The surface this nanobody covers is a patch of strands and loops on a Eubacterium mannose-6-phosphate isomerase, a member of the cupin superfamily. It mixes arginines and acidic residues with a short stretch rich in histidine.

Target: MIIQKADKKIEERQEMRGGVGNVIIEHVLPENEMCGAGRLYAKMIVPPGHSVGNHDHIHEREIYYILKGNAQGMDDGVSCTLSEGDVMITKDGGSHSIRNIDQGDLEVMALILFEADNE

Starting nanobody: QVQLVESGGGLVQSGDSLRLSCTASGRTDYIGNIGWYRQAPGKRRELVADITSKGLTYYADSVKGRFTISRDNTKDTVYLQMNSLKPEDTAVYYCNAPLSGTDEDYWGKGTQVTVSS

Predicted structure:
Amino acid sequence: MIIQKADKKIEERQEMRGGVGNVIIEHVLPENEMCGAGRLYAKMIVPPGHSVGNHDHIHEREIYYILKGNAQGMDDGVSCTLSEGDVMITKDGGSHSIRNIDQGDLEVMALILFEADNE
Amino acid sequence: QVQLVESGGGLVQSGDSLRLSCTASGRTDYIGNIGWYRQAPGKRRELVADITSKGLTYYADSVKGRFTISRDNTKDTVYLQMNSLKPEDTAVYYCNAPLSGTDEDYWGKGTQVTVSS
């Protein structure tokens, strides 16, 4: 299967999770191509000063990988500046937020994986 | 599915207090944060307060120091204590629970809060 750039699903969310402004979600995989391992593999585009508000993940984890730009991240109340190449992992029961603190667009790869019941 | 049941709205005078409650039922094991939103006539719906499953809280600047959000996870209930109410607080108040594991948010039907001068 080949998904060309023009055929990707694009979603725009306003005040995502109580955040500021819009966030553009470019889906890399449709959810049914995640094969039950997760529910999101997408690039988020966050304009200057925009954010995804603080929210919880239950029975899942979310990974943010910074592709471009600089962000203020928060993970379980702990604040950190994130730049290109940095990764923020929010585990089961955790909460997180991210805000663009740069002058250009922030680009983040987002991946949501389901937690396995037992290890 | 998740259902949200709200209570505690009403008509009050400026300076009065109200306590809103939101009780969740159904698949509550996937509920993380629960928040209160409000929408005044002709305005966008805005976040008022939010509380995480671990008890971290957020408040809009317009309500800080006056409103307090709390939760009782044993009852799947979230409370919004609204003190020193102002006419500007007049709105329909909605409870919101994003369901982890999906993209779906669950909303209550809303409860009217009216603050007369």

Residues are numbered sequentially along each chain, without an antibody numbering scheme. Every structure and binding effect here is computed, not measured.

At the start, the binder's CDR1 lies against target residues H55, D56 and H59, and CDR2 meets target D56 and D76. CDR3 reaches target I58, E60, R13, R17 and R39, while framework residue R44 pairs with target E15. Each design is compared with the baseline, meaning the best design so far.

Does predicted binding get better or worse with G32D?

Result: Worse, most likely. Binder G32, in CDR1, only grazes target D56 and I58, and with aspartate there the design has no reliable pose. Adding bulk and a negative charge beside target D56 is a plausible cause. The starting design remains the baseline.

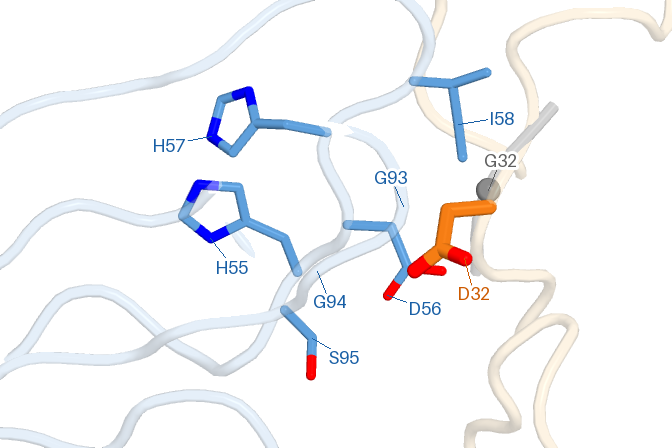
G32D laid onto the starting pose near target D56 and I58, with the old side chain gray, the new one orange and target residues blue. These views use one predicted model apiece and draw its polar contacts as dashes; the text follows the consensus of the predictions, so the two can differ.

Which way does predicted binding move with P98F+G101R?

Result: Upward, and this becomes the baseline. In CDR3, P98 hardly reaches target R17, whereas F98 rests against both R17 and H55. R101 trades the glycine's backbone hydrogen bond to target E60 for one to R39, and lies against target F114. Some contacts shift elsewhere, including the loss of binder D103's salt bridge to target R39. The larger side chains probably fill vacant space, though neither can be credited alone.

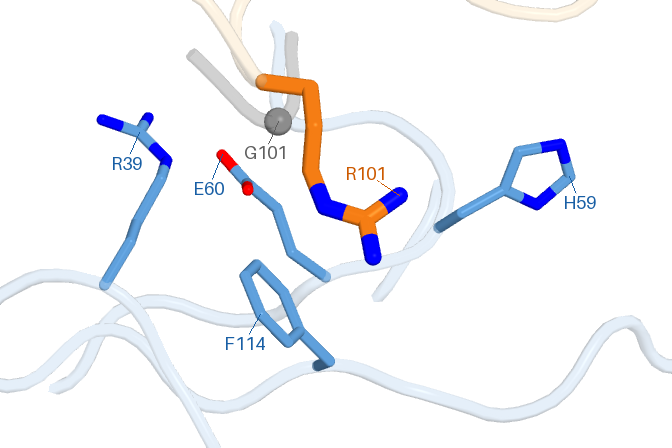
G101R with target R39, E60 and F114.

What is the verdict on L56R: tighter, looser or the same?

Result: Looser, by prediction, so leucine stays. Binder L56, in CDR2, sits against target D76. Arginine keeps that contact, adds a hydrogen bond to the D76 backbone and touches target G77, but forms no salt bridge. The extra contacts do not explain the decline.

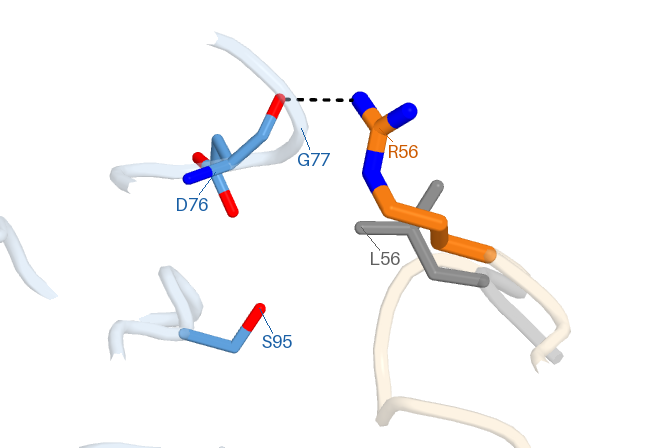
L56R beside target D76 and G77.

Is binding expected to be better or worse with D103Y?

Result: Far worse, and the baseline holds. Binder D103, in CDR3, forms salt bridges with target R13 and R17. Tyrosine has no negative charge to offer them, and the design cannot be placed with confidence. The charge pairing may help anchor the loop.

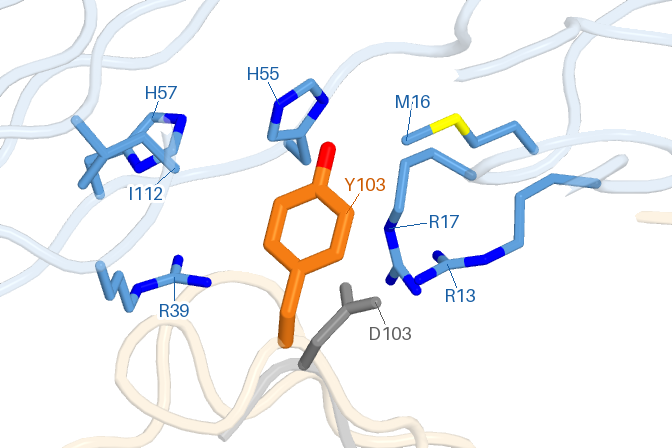
D103Y among target R13, M16, R17 and R39.

In which direction does D29F+D103S shift predicted binding?

Result: Sharply downward, so neither mutation is kept. In the baseline, the backbone of CDR1 residue D29 hydrogen bonds to target H59, and binder D103 pairs with target R13 and R17. The double mutant has no dependable pose. Losing the charge at 103 could be enough, but D29F may contribute too.

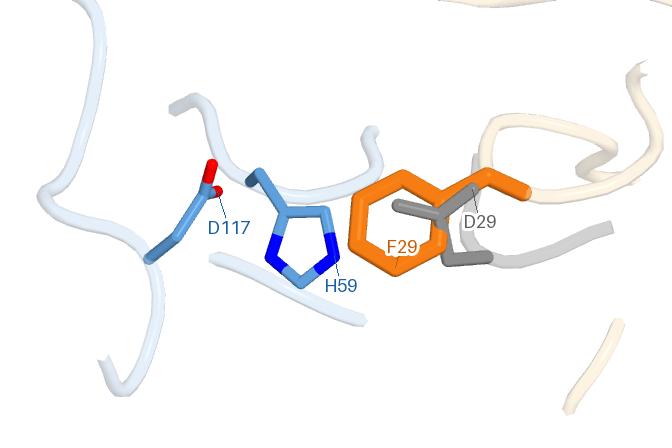
D29F near target H59 and D117.

Tighter, looser or the same with S53N?

Result: Tighter in the model, giving a new baseline. Binder S53, in CDR2, hydrogen bonds to target D56 through both backbone and side chain, and also to the backbone of target G93. Asparagine keeps only the backbone bond to D56 but now leans on target I58, while binder N33 settles against target D56. Closer packing seems to outweigh the lost hydrogen bonds.

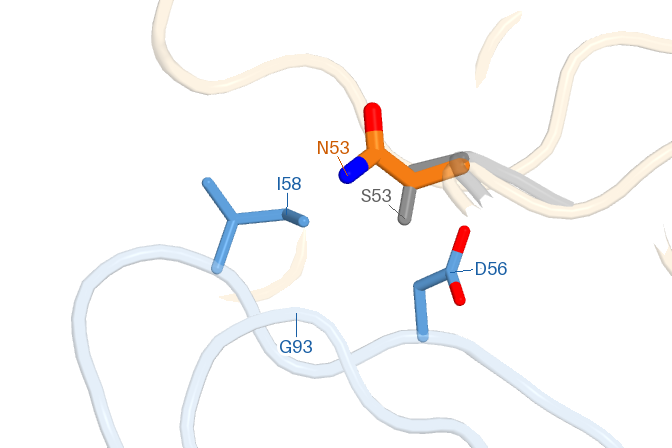
S53N with target D56, I58 and G93.

With N53 in place, does D103Y make predicted binding better or worse?

Result: Much worse, and the aspartate stays. Binder D103 still bridges target R13 and R17 in this baseline, and its replacement again leaves no trustworthy pose. The change in CDR2 does not appear to compensate for losing that pairing.

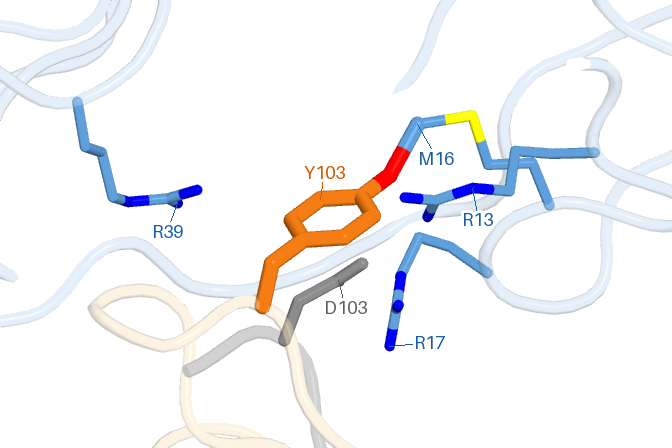
D103Y in the N53 background, near target R13 and R17.

Which way does Y30W+S100P move the prediction?

Result: Upward, and both mutations are carried forward. In CDR1, tryptophan lies on target H59 as tyrosine did. In CDR3, proline gives up the serine's hydrogen bonds to target E60 and the I58 backbone, keeps the backbone bond to target R39, and nestles against target D56, H57 and I58. Binder R101 also gains a salt bridge to target E60 and a hydrogen bond to the H59 backbone. A stiffer, snugger loop may help, but this design cannot separate the two mutations.

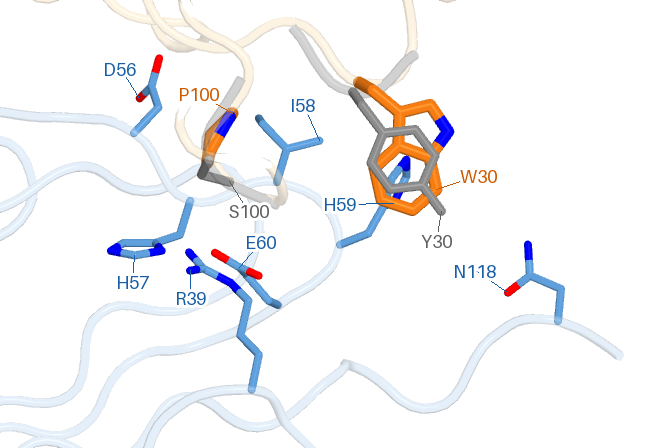
Y30W and S100P along target D56, H57, I58, H59 and E60.

What is the call on N53R: tighter, looser or the same?

Result: Predicted tighter, and it becomes the baseline. Arginine keeps the backbone hydrogen bond to target D56 but loses the contact with target I58. Binder T52 takes over from N33 in packing against target D56, and N33 now engages target H55 and the N54 backbone. Binder D29 loses its bond to target H59, and binder D103 its bridge to target R17. These trades do not clearly explain the gain. A positive charge may suit the acidic surroundings, although R53 makes no salt bridge.

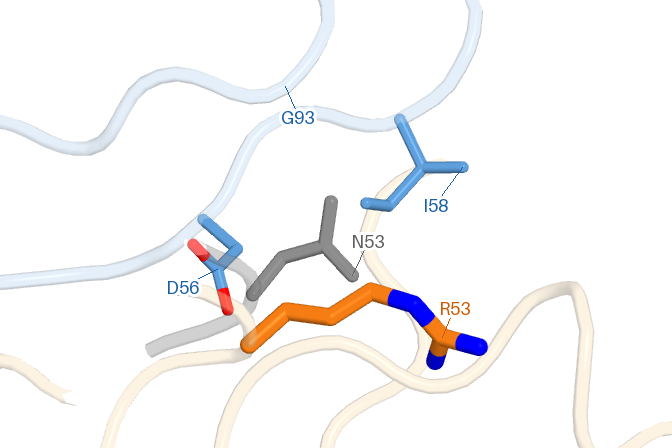
N53R near target D56, I58 and G93.

Does modelled binding improve or suffer with D29S+D105N?

Result: It suffers badly, and both are dropped. Binder position 29 only brushes the target as either residue. In CDR3, however, D105 forms a salt bridge with target R17, and neutral asparagine holds no lasting contact. Binder D103 picks up R17, but F98 leaves target H55 and N33 loses its bond to target N54. The missing charge at 105 is the likelier cause, though it is not tested alone.

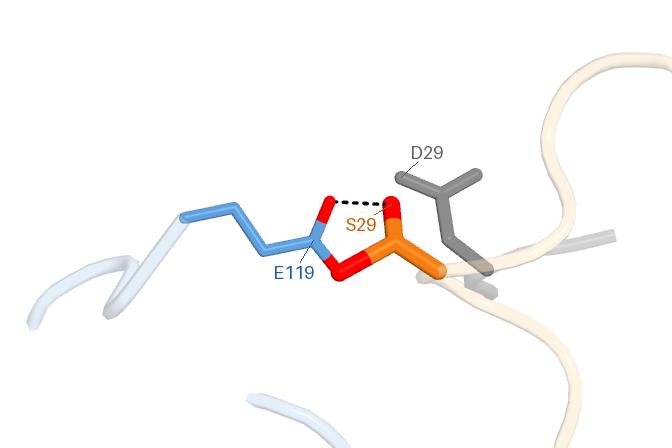
D29S with target E119.

Up or down for predicted binding with Y58F+D103Y?

Result: Down, leaving the baseline unchanged. Binder Y58, in CDR2, has no stable contact, while F58 reaches target N54 and M74. Binder Y103 now has a pose, lying against target R13, M16 and R17, but the salt bridge to R13 is gone, as is binder N33's bond to target N54. The added packing apparently fails to cover those losses.

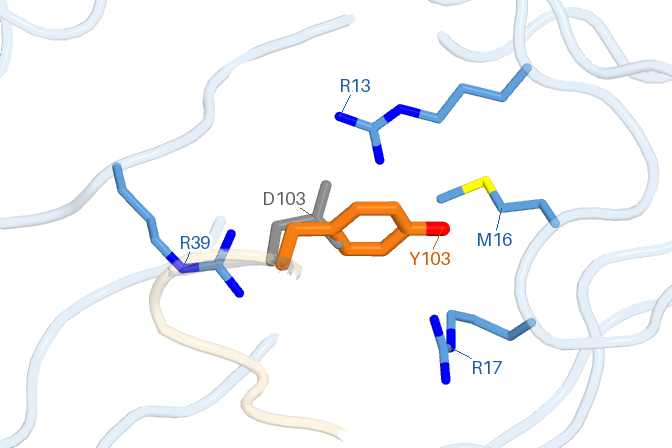
D103Y against target R13, M16 and R17 in the design with Y58F.

And D103Y alone on this baseline: tighter, looser or the same?

Result: Looser, as computed, so it is set aside. The tyrosine touches target R13, M16 and R17 and even hydrogen bonds to R13. The ring can evidently be accommodated here, which suggests that the aspartate's advantage lies in its salt bridge to R13.

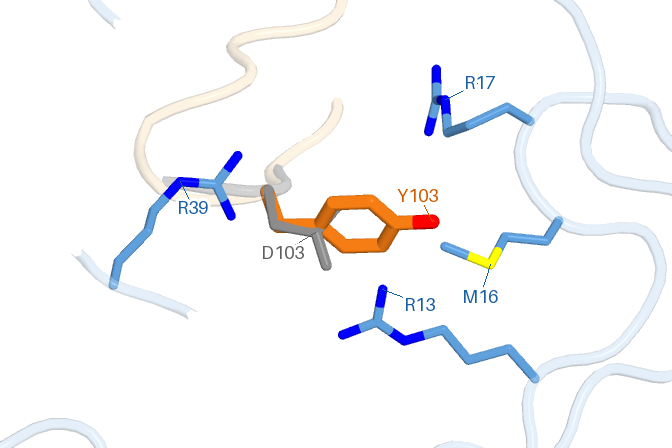
D103Y alone, with target R13, M16 and R17.

Is binding likely to be better or worse with the reversion P100S?

Result: Most likely worse, so proline stays. Serine at binder position 100 regains its hydrogen bonds to target E60 and the I58 backbone but gives up the packing on target D56, H57 and I58. This isolates one half of Y30W+S100P and shows proline is preferred in this background, perhaps for both its fit and its rigidity.

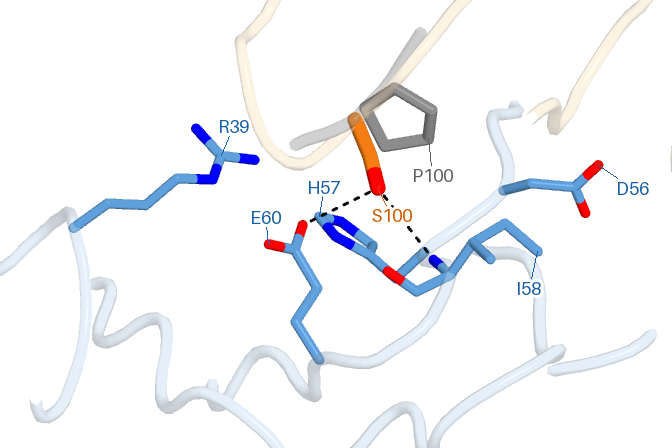
P100S beside target D56, H57, I58 and E60.

Where does P100S+D103Y take predicted binding?

Result: Steeply downward, and the baseline stands. Binder S100 again swaps packing for hydrogen bonds, while Y103 swaps the salt bridge to target R13 for contact with R13, M16 and R17. Each mutation is a setback alone, and the costs seem to accumulate.

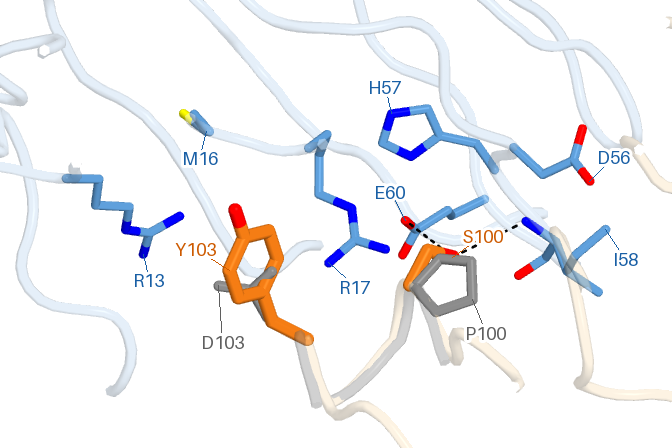
P100S and D103Y with target R13, R17, H57 and I58.

What is the verdict on T52S+K54R: tighter, looser or the same?

Result: Looser in the prediction, so neither is adopted. In CDR2, T52 sits against target D56, which the smaller serine only skims. Binder R54 preserves the lysine's salt bridge to target D76 and adds hydrogen bonds to the backbones of target D92 and G93. Other contacts appear too, although binder N33 loses its bond to target N54. Removing the threonine's methyl group may matter, but the contacts give no clear explanation.

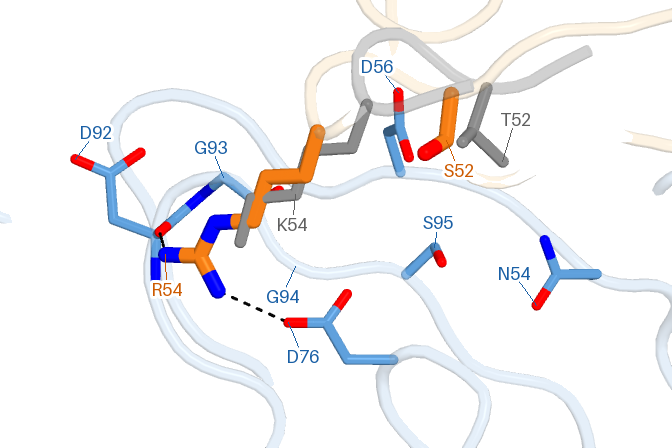
T52S and K54R among target D56, D76, D92 and G93.

Better or worse predicted binding with I31L+K54D?

Result: Far worse, and the baseline is retained. Binder position 31, in CDR1, scarcely meets target I58 as either residue. At binder position 54, the salt bridge to target D76 gives way to a negative charge close to both target D56 and D76. Repulsion is the probable cause, though I31L cannot be ruled out.

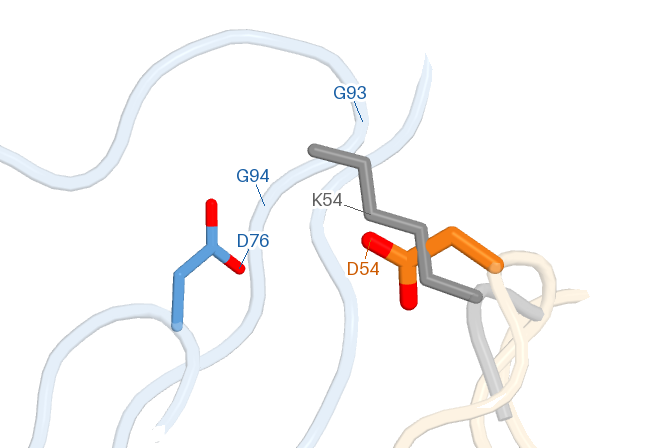
K54D near target D76, G93 and G94.

The best design overall is the one that introduced N53R. Relative to the start it carries Y30W+S53R+P98F+S100P+G101R, and it is predicted to bind far better, with moderate confidence in the modelled interface.

Final nanobody: QVQLVESGGGLVQSGDSLRLSCTASGRTDWIGNIGWYRQAPGKRRELVADITRKGLTYYADSVKGRFTISRDNTKDTVYLQMNSLKPEDTAVYYCNAFLPRTDEDYWGKGTQVTVSS

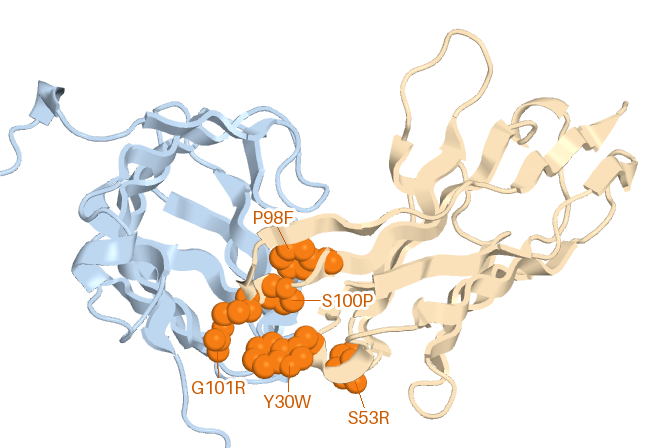
The final complex, with the target pale blue, the binder pale orange and the side chains that differ from the start as orange spheres.

For this target, the predictions favor matching charges around a closely packed center. Binder D103 and D105 supply negative charge for target R13 and R17, while binder K54 and R44 supply positive charge for target D76 and E15. Between them, binder P100 fits against target D56, H57 and I58, and N33 hydrogen bonds to the backbone of target N54 and D56.

The best design also puts aromatic rings on the target's histidines, with W30 on H59 and F98 on H55 and R17, and lays binder R101 against target F114. These three arrived in paired mutations, so their individual worth is uncertain. In CDR2, arginine fares best of the residues tried at 53, and T52 and L56 pack against target D56 and D76 respectively.

The predictions argue against removing the negative charge at binder position 103, and probably at 105, and against placing aspartate at 32 or 54, near the target's own acids. They also disfavor arginine at binder position 56 and serine at 100, both of which add hydrogen bonds and still fare worse.